# Designing a minibinder against Treponema ClpP

The target is ClpP, the proteolytic subunit of the ATP-dependent Clp protease, from a Treponema species. Its site is a largely helical surface that mixes nonpolar and charged side chains. The binder has 63 residues, and every structure and binding effect described here, however plausible, is only a prediction.

Target sequence: MYIEPRLPDHTDIWTANLKSRIVHCFGEIEENMAESIIAQLLYLDSQNNEEIQLYINSYGGEITAGMAIYDTMQHIKSPVRTICVGKAMSMGAVLLSAGEKGRRCILPHATVMIHQALGGAKGQSSDVEIEALELKYNKDMLNKLLAKNCGKKIDEVVKDTDRNTYLHGEDAVKYGIVDKVLSVNKD

Starting binder: MIEKEMRMLRAAAKGFPPEPKIKVLKERIEWVDELETKTEKQKKWKRELKKAIEDLLKEVKAQ

In silico complex, binder last:
Amino acid sequence: MYIEPRLPDHTDIWTANLKSRIVHCFGEIEENMAESIIAQLLYLDSQNNEEIQLYINSYGGEITAGMAIYDTMQHIKSPVRTICVGKAMSMGAVLLSAGEKGRRCILPHATVMIHQALGGAKGQSSDVEIEALELKYNKDMLNKLLAKNCGKKIDEVVKDTDRNTYLHGEDAVKYGIVDKVLSVNKD
Amino acid sequence: MIEKEMRMLRAAAKGFPPEPKIKVLKERIEWVDELETKTEKQKKWKRELKKAIEDLLKEVKAQ
Repeated sequence: MYIEPRLPDHTDIWTANLKSRIVHCFGEIEENMAESIIAQLLYLDSQNNEEIQLYINSYGGEITAGMAIYDTMQHIKSPVRTICVGKAMSMGAVLLSAGEKGRRCILPHATVMIHQALGGAKGQSSDVEIEALELKYNKDMLNKLLAKNCGKKIDEVVKDTDRNTYLHGEDAVKYGIVDKVLSVNKD
Repeated sequence: MIEKEMRMLRAAAKGFPPEPKIKVLKERIEWVDELETKTEKQKKWKRELKKAIEDLLKEVKAQ
């Protein structure tokens, strides 16, 4: 029994949200999702340069896919508001931090988690050696971006990402990864 | 590995004017240059990645 959730005019929910300049980064960050998000950001930016809202609910995923989204967010003219709903972990946390300063938000019960990139740098083959180097390259890059976006020294971020560091609500604001906790009772 | 990174880097640059693309690519070259390598295989990988990004930078500048 399947009921397709369509609006009365046959517009799907995602198209309606796109018309309202709302983009979703939900689930695993991978190549197809990144291409979709990039296309949406570029389309919206071509229409006007008003705020784009990027909702994030993700445990992360592929670093190269996430960086493609990141670079697009940084270079379009439209300011991107990032809103963490549920979770923004690993690469998701990096994307959350990449929103327009002053417009990075977290819902009261959402969780941010930062940690260093992990990979399969085990074993004794030459492929393991190259994988380790690629992991270090990606780790260094992500730590530099987090430090910049959070207003922290690189050494602090390296220490904080050496383990899973969880940030809830106002702790995420204090850390500098978001600017504001959005209250449901925001009056 | 390098091929996937370059594909995503090209996708991220799609639709941008040349100036933002140039800035991103130059920044990536700097990050590659900072990478410490110890083995010949690691040095080769670093050289190949840097060359691939430099080639893309030349393409963008020629637009």

Each variant is compared with the baseline, the best design so far. The starting binder is the first baseline. It has no reliable position on the target, so none of its residues can be assigned contacts.

## The binder's helices and connecting loops

The first variant has proline in place of Glu5 in helix 1, valine in place of Arg28 in helix 2, and histidine in place of Leu35 in the following loop. If these substitutions are applied, predicted binding goes down. No dependable pose emerges, although proline generally disrupts helices and may contribute.

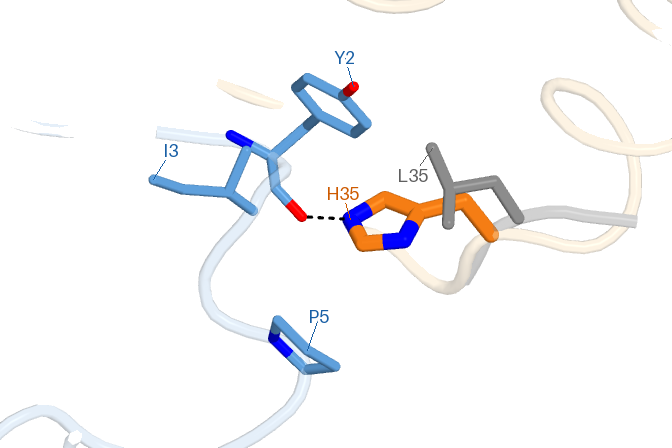
Histidine (new, orange) in place of Leu35 (old, gray) near target Tyr2, Ile3 and Pro5 (blue), with the old binder overlaid on the new pose. Here and below, any dashes link polar atoms that lie close in one sampled model; the text follows the consensus of the predictions, so the two can differ.

Next come asparagine in place of Arg28, tyrosine in place of Leu35, and isoleucine in place of Lys41 in helix 3. The binder bearing them is predicted to underperform the baseline. Its placement is too uncertain to suggest why.

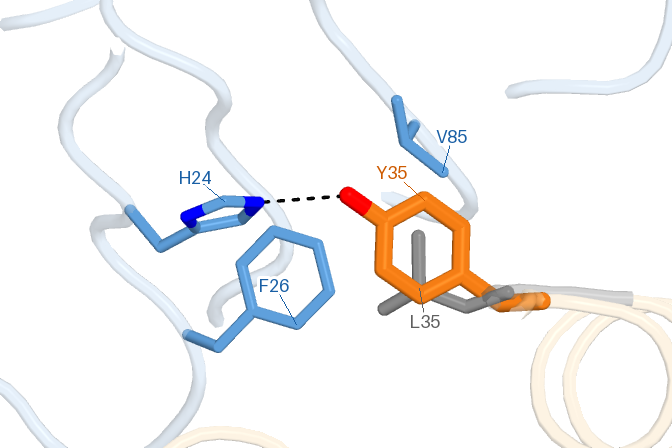
Tyrosine in place of Leu35 near target His24, Phe26 and Val85, with the old binder overlaid on the new pose.

Consider serine in place of Glu5, alanine in place of Arg7, lysine in place of Glu34 and proline in place of Lys41, which together tend to worsen modelled binding. Charge changes on all three helices, yet the binder still finds no settled position.

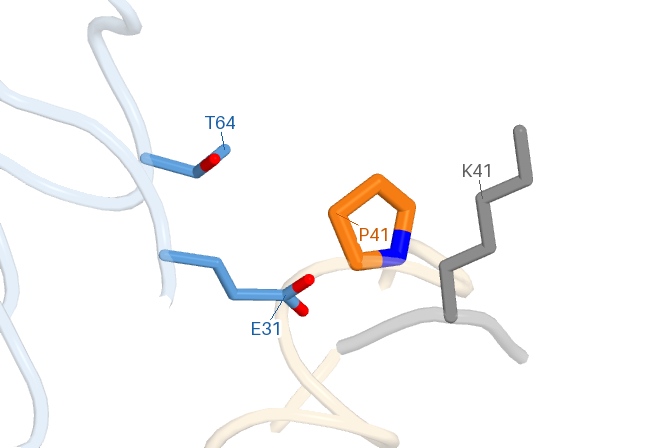
Proline in place of Lys41 near target Glu31 and Thr64, with the old binder overlaid on the new pose.

With histidine in place of Arg7 in helix 1 and arginine in place of Glu34 in helix 2, predicted binding worsens. Shifting positive charge between these helices yields no clear interface.

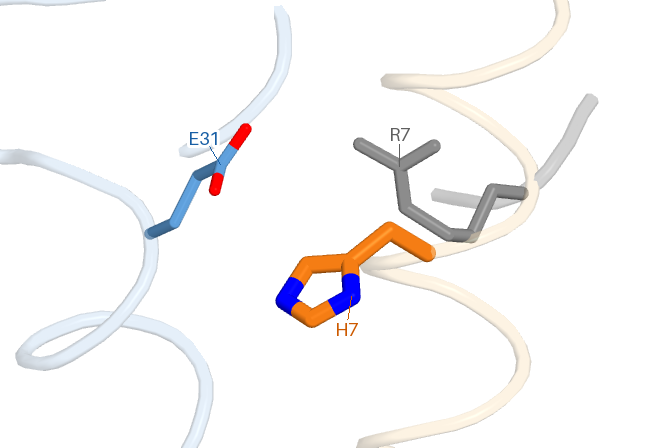
Histidine in place of Arg7 near target Glu31.

If the loops receive leucine in place of Phe16 and arginine in place of Glu36, computed binding drops. No trustworthy contacts are available to explain it.

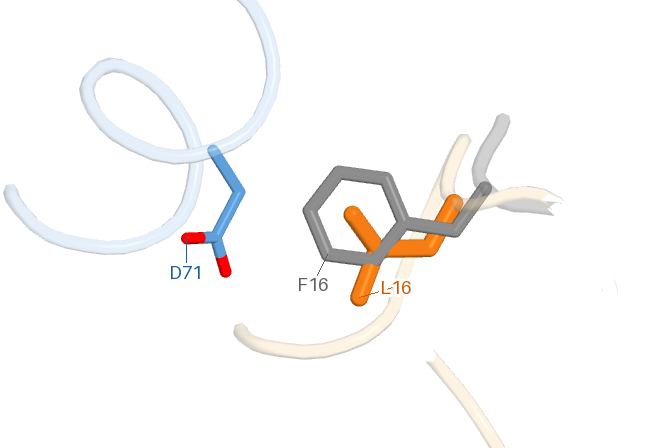
Leucine in place of Phe16 near target Asp71, with the old binder overlaid on the new pose.

The binder bearing tryptophan in place of Phe16 and isoleucine in place of Arg28 trails the baseline in the predictions. The added nonpolar surface does not anchor it.

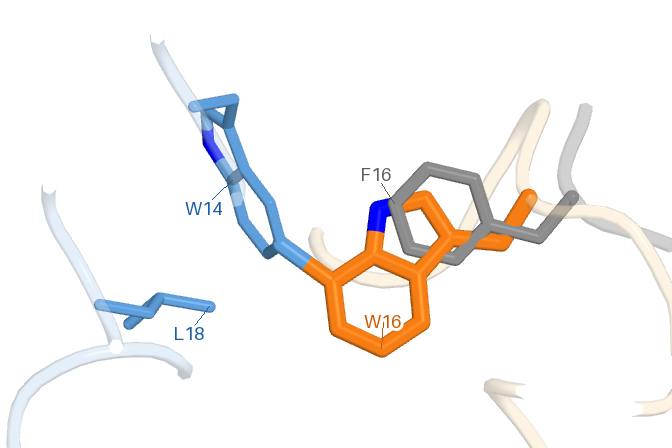
Tryptophan in place of Phe16 near target Trp14 and Leu18, with the old binder overlaid on the new pose.

Consider tyrosine in place of Met8 in helix 1 and methionine in place of Gln42 in helix 3, a pair expected to weaken binding. The pose stays unresolved.

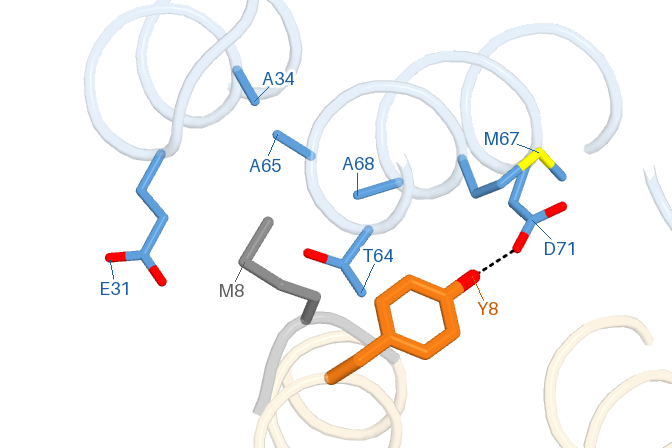
Tyrosine in place of Met8 near target Glu31, Thr64 and Ala68.

With threonine in place of Glu34, lysine in place of Thr37 and asparagine in place of Lys41, modelled binding declines. These polar exchanges define no interface either, and the starting binder remains the baseline.

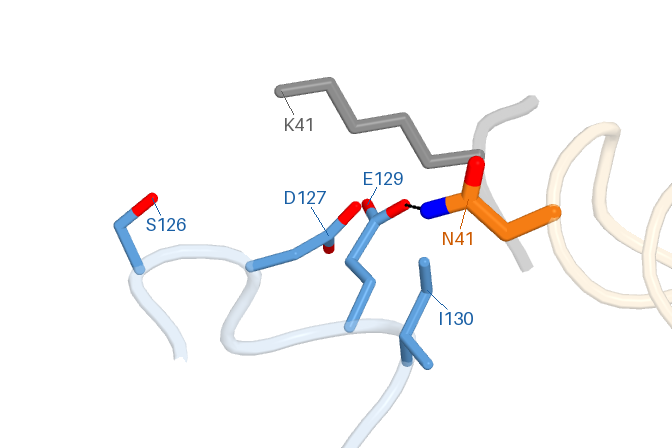
Asparagine in place of Lys41 near target Asp127, Glu129 and Ile130.

## Helix 1 and its neighbors

Another variant has leucine in place of Ala11 in helix 1, serine in place of Thr39 in the loop before helix 3, and arginine in place of Lys58. If these are applied, predicted binding goes up, and all three enter the baseline.

The binder now has a defined pose. Leu11 rests against target Glu35 and Ile38, Ser39 hydrogen-bonds to target Glu129, and Arg58 makes no lasting contact. Leucine plausibly reaches nonpolar surface that alanine cannot, but its share of the gain is not isolated.

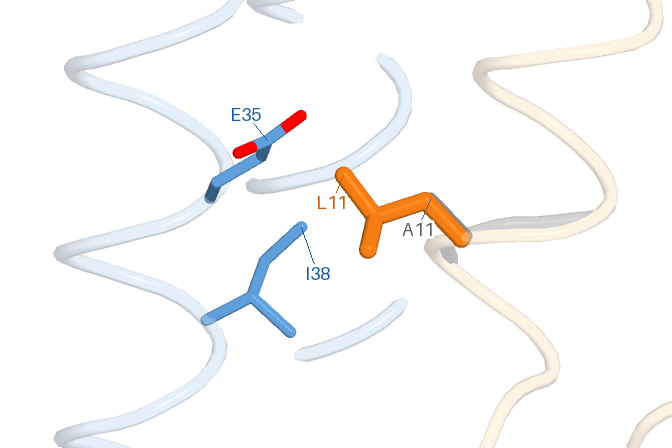
Leucine in place of Ala11 beside target Glu35 and Ile38.

Now take leucine in place of Glu5, phenylalanine in place of Met8, isoleucine in place of Pro17 and arginine in place of Val24. In the baseline, Glu5 lies against target Thr64 and Tyr137, hydrogen-bonding to the latter, while Met8 nestles among target Glu31, Thr64, Ala65 and Ala68. Pro17 has no stable contact, and Val24 grazes target Asp71.

The binder bearing these substitutions is predicted to fall far below the baseline. Its defined pose disappears. Leucine cannot supply the side-chain hydrogen bond, and a rigid ring may fit poorly where methionine can bend.

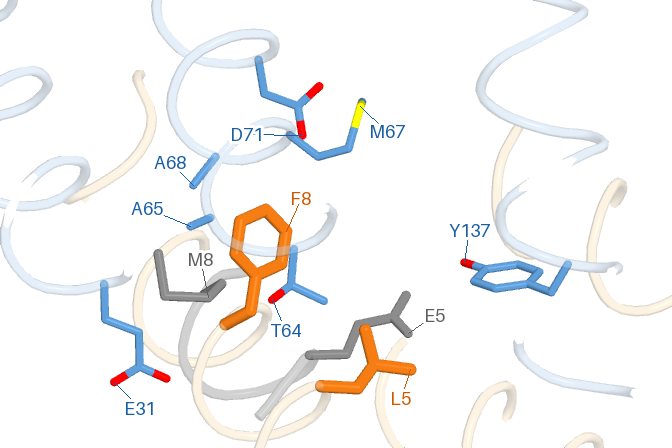
Phenylalanine in place of Met8 and leucine in place of Glu5 near target Thr64, Ala68 and Tyr137, overlaid on the earlier pose.

## Helices 2 and 3 and the loop between them

Consider phenylalanine in place of both Arg28 and Gln42. Arg28 forms a salt bridge with target Asp71. Gln42 lies against target Glu129 and Leu133 and hydrogen-bonds to the backbone of Glu129. The pair greatly worsens predicted binding. No reliable pose survives, probably because phenylalanine can replace neither polar interaction.

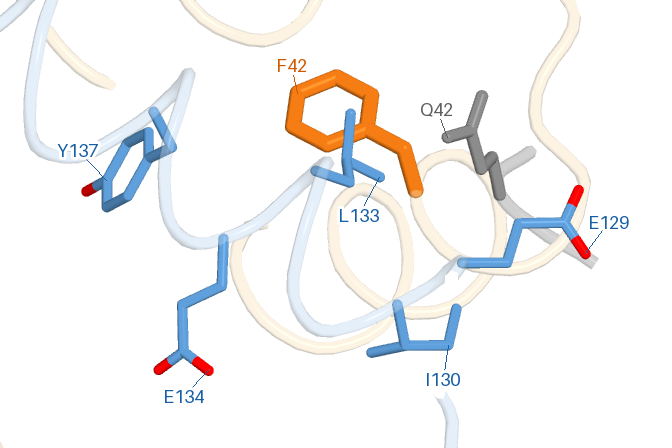
Phenylalanine in place of Gln42 near target Glu129 and Leu133, overlaid on the earlier pose.

The next variant has lysine in place of Arg7, isoleucine in place of Leu35 and glutamate in place of Lys41. Arg7 pairs with target Glu31, and Leu35 sits against target Leu133, Lys136 and Tyr137. Lys41 touches target Ile130 and forms a salt bridge with target Asp127.

Computed binding worsens, and the pose becomes uncertain. Charge reversal is a likely contributor, since Glu41 would face an acidic partner, though the two conservative substitutions may also matter.

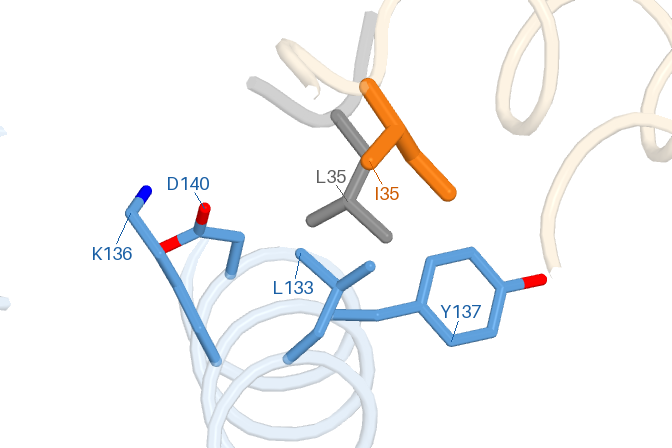
Isoleucine in place of Leu35 near target Leu133, Lys136 and Tyr137.

Now phenylalanine goes in place of both Trp31, which contacts target Met141 and Leu145, and Leu49, which contacts target Tyr137. If both are applied, expected binding rises, and the baseline takes them on. Phe31 meets target Tyr137, Met141 and Lys144, while Phe49 keeps the contact with Tyr137. The smaller ring at 31 may seat more easily, or the new ring at 49 may suit the tyrosine.

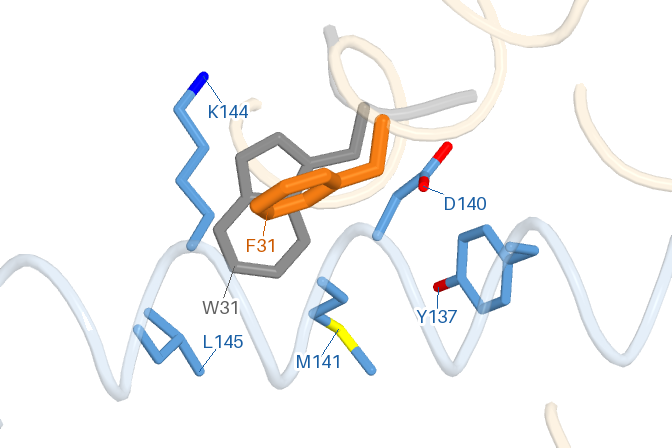
Phenylalanine in place of Trp31 among target Tyr137, Met141 and Lys144.

## The two ends of helix 2

Leucine in place of Phe16 returns, this time with aspartate in place of Glu34. Phe16 touches target Leu42, Thr72 and His75, and Glu34 forms a salt bridge with target Lys144. The binder bearing this pair is predicted to outperform the baseline, and replaces it.

Leu16 retains only His75, and Asp34 has no steady partner. Elsewhere, binder Met1 gains contact with target Tyr137, and binder Phe31 with target Asp140. The local losses do not explain the gain. Leu16 also appeared in an earlier, poorer variant, so its value may depend on context.

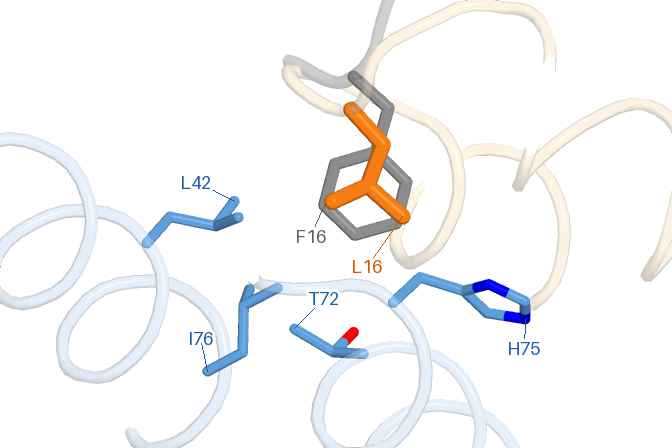
Leucine in place of Phe16 near target Leu42, Thr72 and His75.

## Helices 1 and 2 around target Thr64 to His75

Consider leucine in place of Glu5, isoleucine in place of Met8 and asparagine in place of Arg28. Here Glu5 touches target Thr64, Met8 occupies its patch around target Thr64 and Ala68, and Arg28 pairs with target Asp71 while contacting target Met141.

Together the substitutions sharply worsen modelled binding, and the pose is lost. Asparagine lacks arginine's charge and reach, and branched isoleucine may fit less well than methionine. Leu5 is common to this variant and the one with Phe8, so it could contribute to both losses.

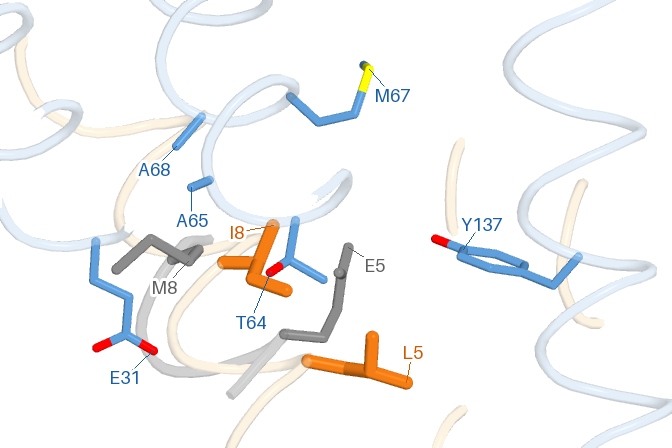
Isoleucine in place of Met8 and leucine in place of Glu5 near target Glu31, Thr64 and Ala68, overlaid on the earlier pose.

Next are valine in place of Ala12, which touches target Ala68, and lysine in place of Pro20, which touches target His75. Predicted binding improves, and both are carried forward.

Each keeps its partner. Binder Glu5 gains a hydrogen bond to target Thr64, and binder Lys23 reaches target His75. Binder Phe31 trades target Tyr137 and Asp140 for Leu145, while Met8 leaves target Ala65. Valine may fill the space over Ala68 better, and removing proline may let helix 2 resettle.

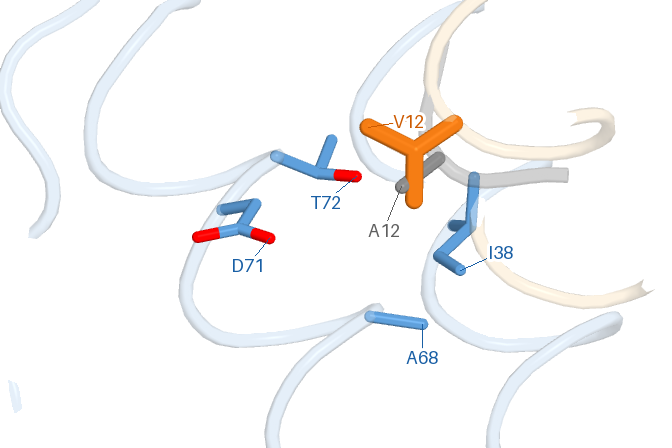
Valine in place of Ala12 near target Ile38, Ala68 and Thr72.

Another variant combines isoleucine in place of Met6, valine in place of Leu11, aspartate in place of Glu19 and phenylalanine in place of Leu56. Of these, only Leu11 has steady contacts, with target Glu35 and Ile38. If all four are applied, computed binding goes up, giving a new baseline.

Val11 keeps those contacts, and the others remain without partners. Binder Lys4 gains a salt bridge with target Glu31, although binder Glu27 now sits near the like-charged target Asp71 and Arg28 loses target Met141. A small repositioning may be responsible, but no single substitution can be credited.

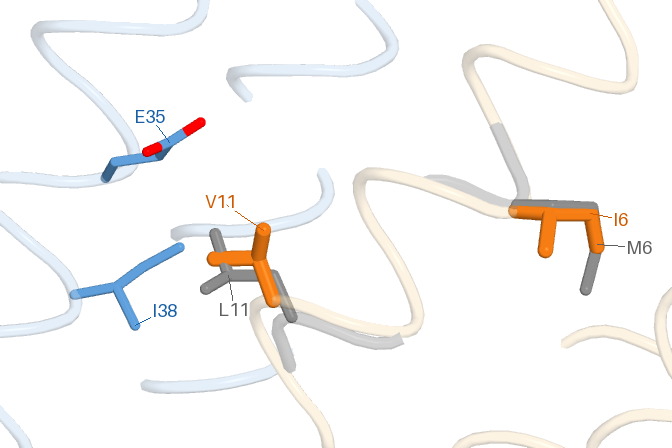
Valine in place of Leu11 and isoleucine in place of Met6, shown with target Glu35 and Ile38.

Now take aspartate in place of Glu5, threonine in place of Glu27 and glutamate in place of Lys61. Glu5 touches and hydrogen-bonds to target Thr64. Glu27 hydrogen-bonds to target His75 while lying near Asp71, and Lys61 has no regular partner.

The binder bearing these is predicted to underperform the baseline, which stays unchanged. Asp5 still touches Thr64 but loses the hydrogen bond, and neither Thr27 nor Glu61 makes a lasting contact. The shorter side chains probably give up more in hydrogen bonding than they gain by easing repulsion.

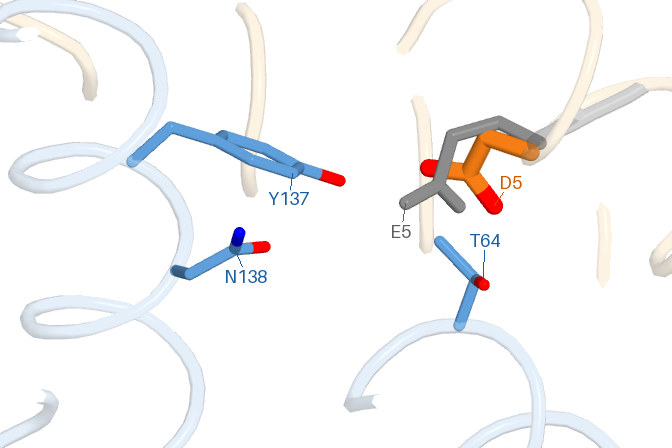
Aspartate in place of Glu5 near target Thr64, Tyr137 and Asn138.

## What this target wants from a binder

The best design carries Ile6, Val11, Val12, Leu16, Asp19, Lys20, Phe31, Asp34, Ser39, Phe49, Phe56 and Arg58. It has a well-defined modelled interface and is predicted to bind far better than the start.

Final binder: MIEKEIRMLRVVAKGLPPDKKIKVLKERIEFVDDLETKSEKQKKWKREFKKAIEDFLREVKAQ

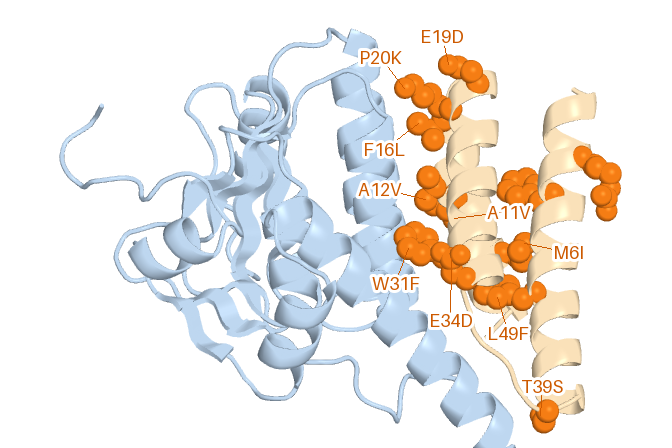
The final complex, with the target pale blue, the binder pale orange and side chains that differ from the start as orange spheres.

The predictions favor two nonpolar contact regions. In binder helix 1, flexible Met8 and compact Val11 and Val12 cover the surface around target Ile38, Thr64 and Ala68. Further along the binder, aromatic Phe31, Trp45 and Phe49, together with Leu35, cover target Ile130, Leu133, Tyr137, Met141 and Leu145.

They also favor positive charge opposite the target's acids: binder Lys4 and Arg7 near Glu31, Arg28 at Asp71, and Lys41 at Asp127. Binder Asp34 does pair with target Lys144 in the final model. Hydrogen bonds come from binder Glu5, Glu27 and Ser39, reaching target Thr64, His75 and Glu129 respectively.

The predictions argue against shortening Glu5 or Glu27, putting a ring or branched side chain at position 8, removing the charge at 28, reversing it at 41, or making positions 5 and 42 nonpolar. Because every variant combines substitutions, these preferences remain inferences from groups of changes.